Side-chain swaps in a minibinder against a bacterial CRISPR-associated protein

The target, a CRISPR-associated protein or possibly one domain of it: MYLVFSHSLTKEQEEDARKSLKIDKFIYMPDELKNIWANINPYGELPTDDIQKIKDYLYDNAKKGDFILIQGDFGAVFNLVKWCFENDFVPVYSTTKRVHQEKTLKSGQVESRKIFKHVNFRRYI

The starting minibinder, 89 residues long: SAEFEEVKRLVRELIAEFDAMSDWEVQKYVGNPKNYSYFISLLNQYQRLLFEEGDPSDDELTREVEEMHSRAVRADYELGPAYKAAVNQ

The two are predicted to dock like this:
């Protein structure tokens, strides 16, 4: 599974991908491409030249039928997922939910935090 | 949180509009540059505000947003100008 993703996978995400998608390798992009994906400018036009670098990387390294995790800016995702369809790659995203986590501290105080919990991988269809 | 409530209202309206559309109408919508820009900008605003202010009550709307976006990508791929140009030759 190739990772077009600005974060590292959690242990839960890795375990689910191995079980449900039968993934044995997780391949992070080189730092330059990871930085491009993480820093898509929300102002102005989509940086198609920078996104093309990510497409060229995937085209040169991935094979037809490979799973590609794509999450980030909705415009960039729109563009890259369509390109994946054109090239017979399998684009997916991780579904998450927010959960309230309550923890009683040693002082007896209750701390409430909102965290993201992985639910499933979904294909773009 | 008045900003987030307004963005959620606009997102729900857009979802309702998309639910009333055929896939062909969805492609026509996102194929229009002004509509596309509004669609993407609104979804990016929602995602930012969800990260900053979201809670578990927003999970269902988030899933609807993801589904609407995925449908729009598929419709544009299958029914877009490149496909139409190929079919019309």
């Amino acid at each position: 599974m190739y990772l077009v993703f600005s974060h590292s996978l959690t242990k839960e995400q890795e375990e689910d991908a191995r079980k449900s998608l039968k993934i044995d390798k997780f391949i992070y992009m080189p730092d330059e491409l990871k930085n491009i994906w993480a820093n898509i400018n929300p102002y102005g036009e989509l940086p198609t030249d920078d996104i093309q670098k990510i497409k060229d990387y995937l085209y040169d390294n991935a094979k037809k039928g490979d799973f590609i995790l794509i999450q980030g800016d909705f415009g960039a995702v729109f563009n890259l997922v369509k390109w994946c369809f054109e090239n017979d790659f399998v684009p997916v995203y991780s579904t998450t939910k927010r959960v309230h986590q309550e923890k009683t501290l040693k002082s007896g105080q209750v701390e409430s935090r909102k965290i993201f919990k992985h639910v499933n991988f979904r294909r773009y269809i | 949180s008045a900003e987030f409530e307004e963005v959620k209202r606009l997102v729900r309206e857009l979802i309702a509009e998309f639910d009333a559309m055929s896939d062909w109408e969805v492609q026509k919508y996102v194929g229009n540059p002004k509509n596309y820009s509004y669609f993407i900008s609104l979804l990016n605003q929602y995602q930012r505000l969800l990260f900053e202010e979201g809670d578990p009550s927003d999970d269902e709307l988030t899933r609807e947003v993801e589904e609407m976006h995925s449908r729009a990508v598929r419709a544009d791929y299958e029914l877009g100008p490149a496909y139409k140009a190929a079919v019309n030759q």

The site includes a hydrophobic helical patch formed by the target's Phe74, Val77, Phe78, Val81 and Phe85, along with a more polar region around its Lys97, Arg98 and Lys114. The binder meets these with helix 3, helix 4 and the loop between them. All structures here are computed, and every statement about binding rests on a prediction of the interface, with nothing measured. Each mutant is made from, and compared with, the best design so far, called the incumbent.

Q: What does R74Y, in the binder's helix 4, do?

A: Predicted affinity is about the same, so the starting design remains the incumbent. The binder's Arg74 lies against target Phe85 and Ile125 and hydrogen-bonds to the Ile125 backbone. Tyrosine keeps the packing but loses the bond, and elsewhere binder Pro56 loses touch with target His100. Neither lost contact appears essential.

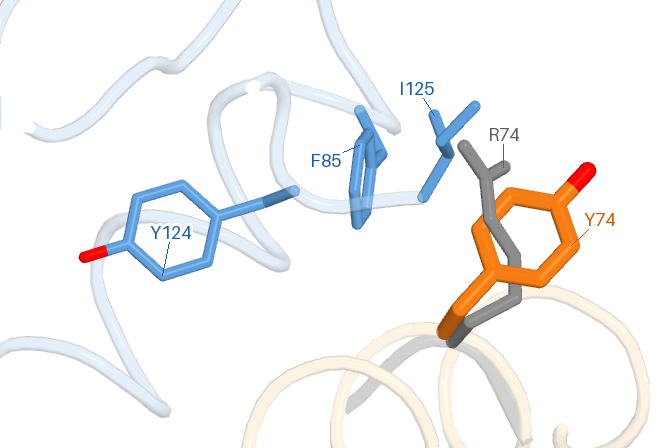
R74Y, with the old side chain in gray, the new one in orange, and target Phe85, Tyr124 and Ile125 in blue. Dashes in these pictures mark polar contacts in a single prediction; some don't hold up in repeat predictions, and the text doesn't count them.

Q: How does H69F, also in helix 4, fare?

A: Predicted binding is stronger, and this mutant becomes the incumbent. The binder's His69 sits against target Phe74, Val77 and Phe78, with a hydrogen bond to the Phe74 backbone. Phenylalanine gives up that bond, keeps those neighbors and also reaches target Tyr124, suggesting that a nonpolar ring better suits this greasy spot. Elsewhere, binder Gln47 gains a hydrogen bond to the target's Gly72 backbone, binder Leu50 meets target Phe116, and binder Glu67 forms a salt bridge with target Arg122.

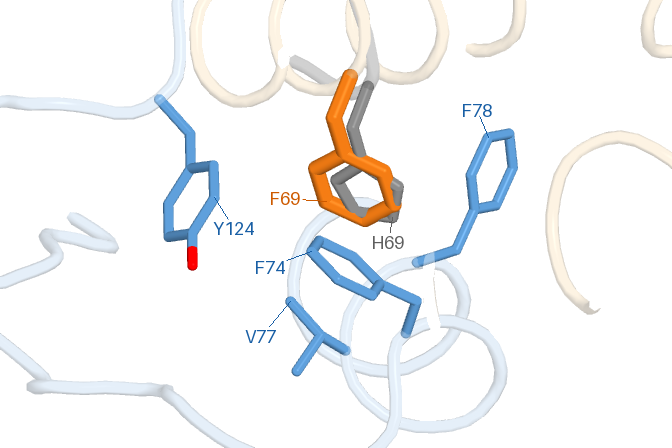
H69F with target Phe74, Val77, Phe78 and Tyr124.

Q: What follows from D55N, in the loop between helices 3 and 4?

A: Predicted affinity holds steady, and the swap is not kept. Binder Asp55 rests against target Lys114, whereas the neutral asparagine hydrogen-bonds to it. A negative charge seems unnecessary here.

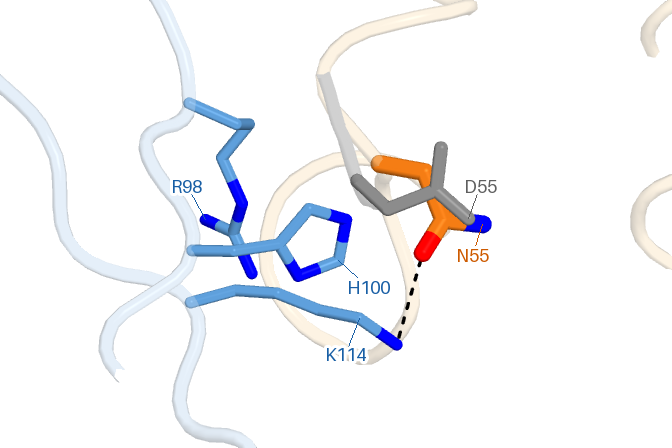
D55N with target Arg98, His100 and Lys114.

Q: What is the effect of I40F/Q47D, both in helix 3?

A: Predicted binding is far weaker, so the incumbent stays. Binder Ile40 contacts target Phe74, Gly75 and Phe78, while binder Gln47 touches Phe74 and bonds to the Gly72 backbone. The mutant cannot be placed reliably on the target. A bulky ring may crowd the patch, or the short, charged aspartate may fail to replace glutamine, but the two effects cannot be separated.

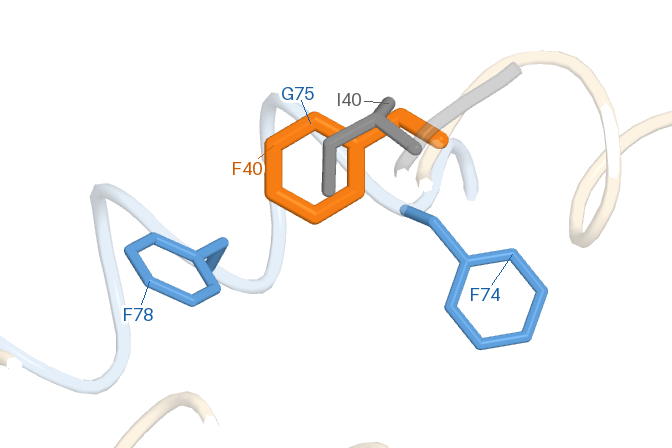
I40F with target Phe74, Gly75 and Phe78.

Q: How does R63E, a charge reversal in helix 4, turn out?

A: There is little change in predicted binding, and the incumbent stands. Binder Arg63 lies against the similarly charged target Arg122, and glutamate turns that encounter into a salt bridge. However, binder Glu67 loses its own bridge to Arg122, so one pairing may simply replace another.

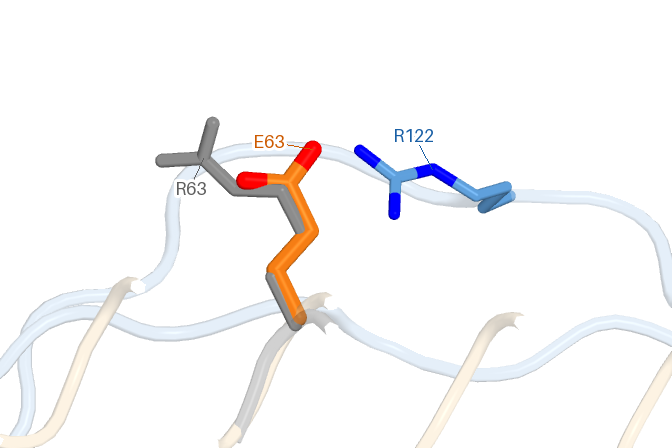
R63E with target Arg122.

Q: What happens with V30P/F51Y, in helices 2 and 3?

A: Predicted affinity decreases sharply, and both swaps are dropped. In the incumbent, Val30 only grazes target Phe78, and Phe51 leans on target Phe116. The mutant's position is too uncertain to show new contacts. Proline lacks the backbone NH that a helix uses for hydrogen bonding, making it a plausible cause, though neither swap is tested alone.

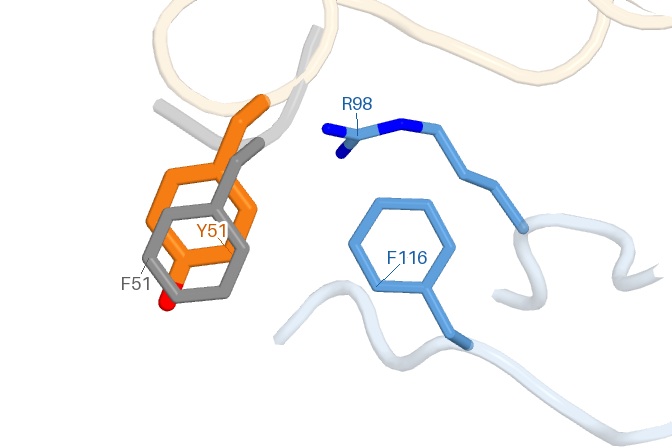
F51Y with target Arg98 and Phe116.

Q: What does D76L, in helix 4, do?

A: It is predicted to diminish binding greatly and is not kept. Binder Asp76 touches target Phe78 and forms a salt bridge with target Lys82. No dependable bound arrangement emerges with leucine, which cannot pair with a charge. The salt bridge probably matters more than extra hydrophobic surface here.

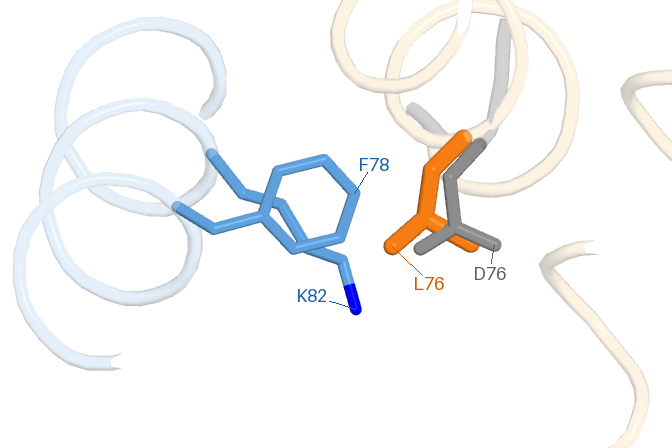
D76L with target Phe78 and Lys82.

Q: How does E53A/S57D, on either side of the loop joining helices 3 and 4, compare?

A: Predicted affinity increases greatly, and both swaps enter the incumbent. Neither binder position makes a consistent target contact before or after, so contacts do not explain the gain. Alanine favors helices and aspartate often stabilizes a helix's beginning, but such an effect is conjecture here, and neither swap can take the credit alone.

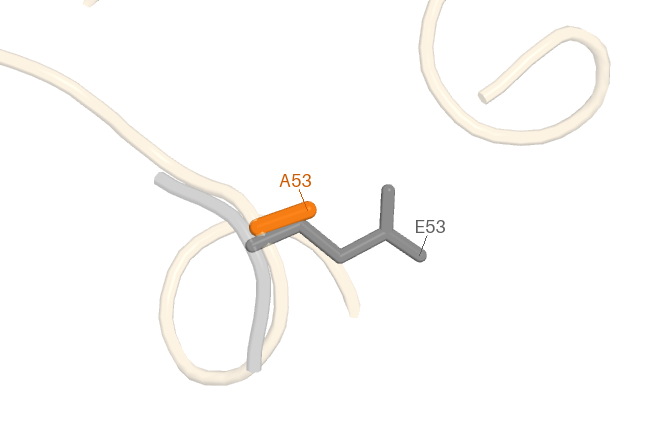
E53A, with no target residue near enough to be drawn.

Q: What comes of Y36P/R74N, in helices 3 and 4?

A: Predicted binding is much weaker, leaving the incumbent in place. Binder Tyr36 lies on target Phe78, and binder Arg74 engages target Phe85 and Ile125. The mutant has no trustworthy placement. Proline removes an aromatic contact and may distort helix 3, while asparagine may be too short to pack as arginine and tyrosine do. Either or both could be responsible.

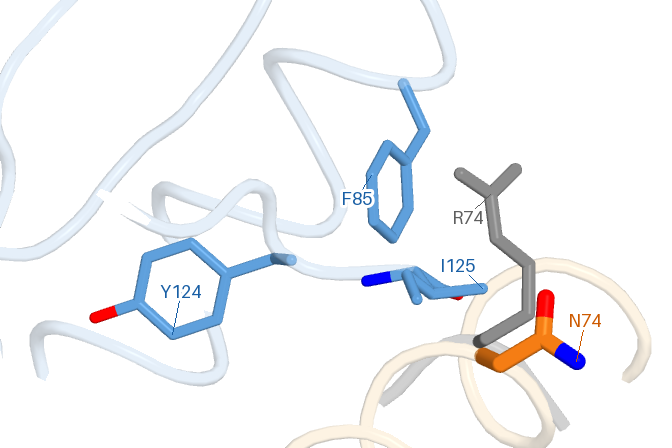
R74N laid onto the earlier design's pose, with target Phe85, Tyr124 and Ile125.

Q: What does the larger ring of F51W do in helix 3?

A: Predicted affinity is essentially unchanged, and the incumbent keeps Phe51. Both residues contact target Phe116 and hydrogen-bond through their backbone to target Arg98. The extra bulk finds no new partner.

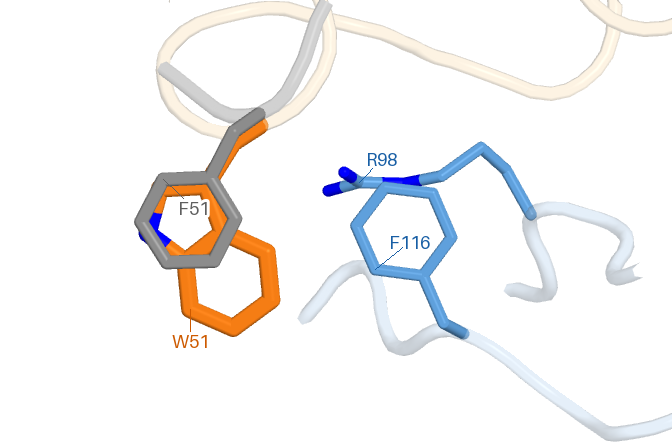
F51W with target Arg98 and Phe116.

Q: How does F69Y, which adds a hydroxyl in helix 4, fare?

A: Predicted affinity decreases steeply, so Phe69 stays. That binder ring nestles among target Phe74, Val77, Phe78 and Tyr124, whereas the tyrosine mutant cannot be positioned with confidence. Since histidine is tolerated, the likely trouble is a polar group at the far tip of the ring, where it may find neither room nor a partner.

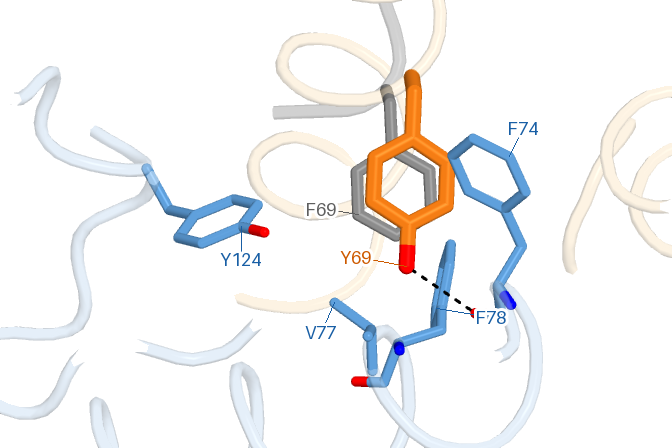
F69Y with target Phe74, Val77, Phe78 and Tyr124.

Q: What is the result of F39G/G54P, in helix 3 and the following loop?

A: The pair is predicted to diminish binding severely and is set aside. Binder Phe39 brushes target Phe78, and glycine there has no lasting contact. Binder Gly54 hydrogen-bonds through its backbone to target Arg98, while proline only skims Arg98 and Lys114. Also lost are the bonds from the binder's Phe51 backbone to Arg98 and from binder Arg63 to the target's Thr96 backbone. Proline may reshape the loop and glycine may loosen the helix, in unknown proportions.

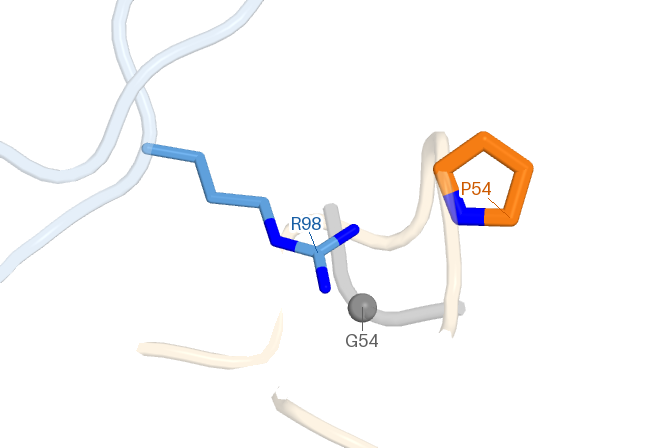
G54P with target Arg98, the old binder laid onto the new pose.

Q: What happens with L43F, in helix 3?

A: Predicted binding is far weaker, and the incumbent is retained. Binder Leu43 sits against target Phe74, and with phenylalanine the modelled complex becomes unreliable. Both side chains are hydrophobic, so the larger, rigid ring probably fits poorly.

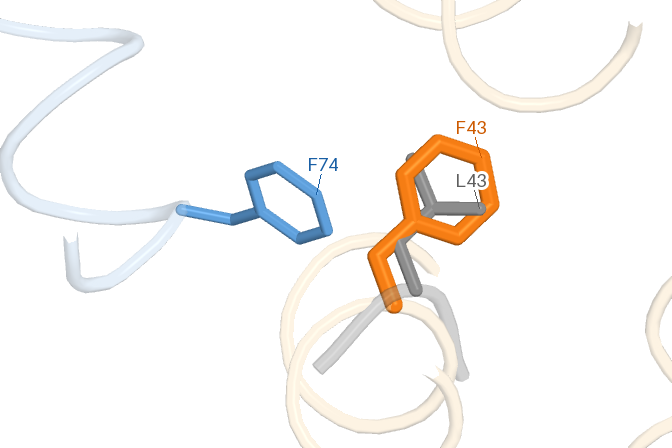
L43F with target Phe74.

Q: What does F69D do in helix 4?

A: Predicted affinity decreases by a wide margin, and the swap is discarded. It removes the binder ring that touches target Phe74, Val77, Phe78 and Tyr124, and no clear binding geometry remains. Aspartate would probably underfill this spot while burying a charge among nonpolar groups.

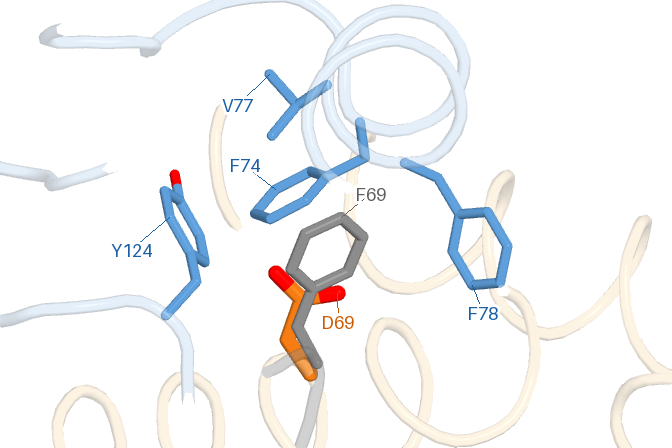
F69D laid onto the earlier design's pose, with target Phe74, Val77, Phe78 and Tyr124.

Q: How does F69A, at the same position, compare with the incumbent?

A: Predicted binding is again much weaker, and Phe69 remains. The mutant's placement is uncertain, but a methyl group could hardly span target Phe74, Val77, Phe78 and Tyr124 as the ring does. Taken together, the variants suggest that this position needs a ring of suitable size, preferably nonpolar.

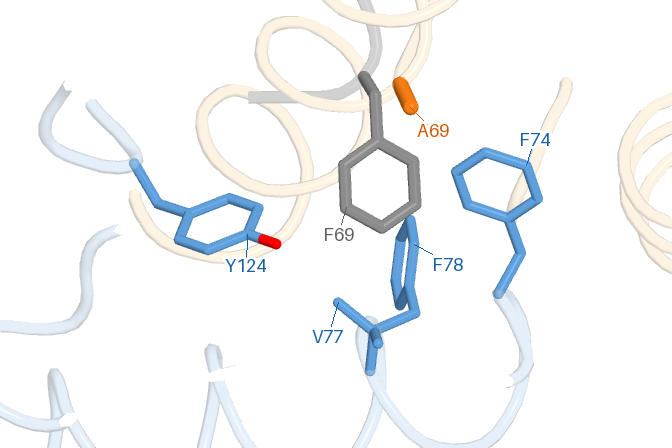
F69A with target Phe74, Val77, Phe78 and Tyr124.

Q: What is the effect of V73I, one turn along helix 4?

A: It is predicted to boost binding, and the mutant becomes the incumbent. Binder Val73 contacts target Phe78, Val81, Lys82 and Phe85. Isoleucine keeps them all and adds target Tyr124, so its extra carbon appears to fill spare room in the hydrophobic patch.

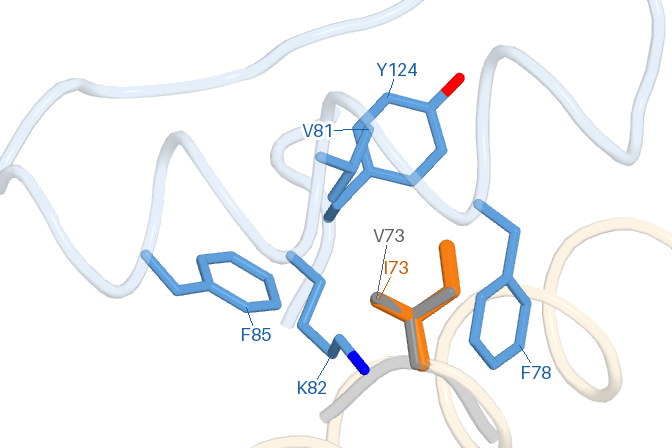
V73I with target Phe78, Val81, Lys82, Phe85 and Tyr124.

Q: What follows from F51G, which removes a side chain from helix 3?

A: Predicted affinity stays about level, and the incumbent is unchanged. Binder Phe51 touches target Phe116. Glycine loses that contact but makes a backbone hydrogen bond to target Arg98, which this incumbent lacks at that position. With tryptophan also neutral, the side chain seems to matter little. This points toward proline as the problem in V30P/F51Y, without proving it.

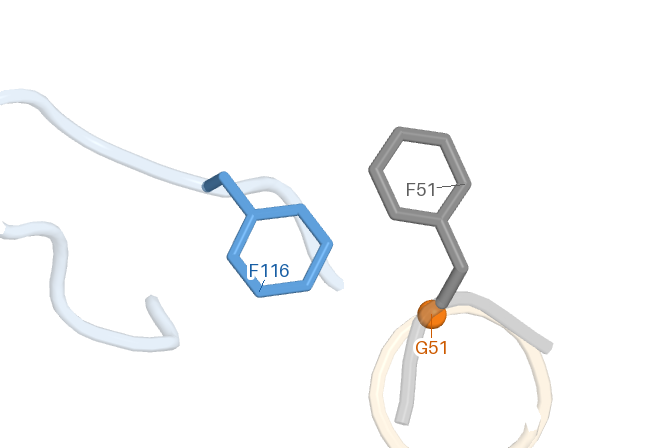
F51G with target Phe116.

The best design overall carries E53A/S57D/H69F/V73I. Its interface is modelled with confidence, and its predicted binding is far stronger than that of the starting design.

Its sequence: SAEFEEVKRLVRELIAEFDAMSDWEVQKYVGNPKNYSYFISLLNQYQRLLFEAGDPDDDELTREVEEMFSRAIRADYELGPAYKAAVNQ

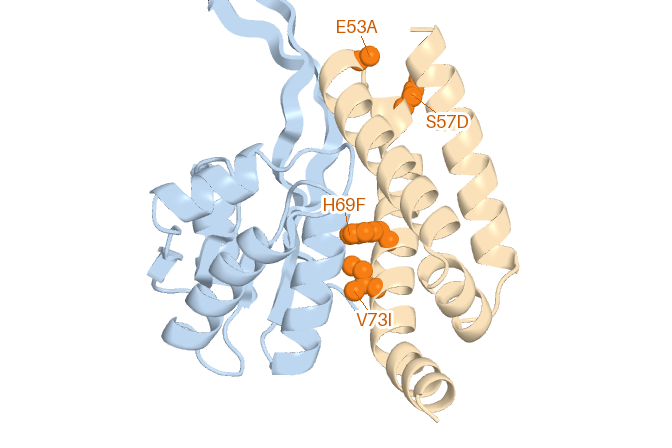
The whole final complex, with the target in pale blue, the binder in pale orange, and side chains that differ from the start as orange spheres.

The predictions favor a binder that fits closely onto the target's hydrophobic patch. On binder helix 4, that means phenylalanine at 69 and isoleucine at 73, both reaching target Tyr124, with Asp76 paired to target Lys82. On helix 3, they favor the aliphatic Leu43 against target Phe74. Binder Tyr36, Ile40 and Gln47 also line the patch, and Gly54 offers its backbone to target Arg98. These seem worth keeping, though each is changed only alongside another swap. Binder Ala53 and Asp57 are favored as a pair despite having no steady target contact.

The predictions leave some freedom at binder positions 51, 55 and 63, and allow tyrosine at 74. They disfavor tyrosine, aspartate or alanine at 69, phenylalanine at 43, and leucine in place of the acid at 76. Proline at 30, 36 or 54 also calls for caution, since each double mutant containing one has much weaker predicted binding.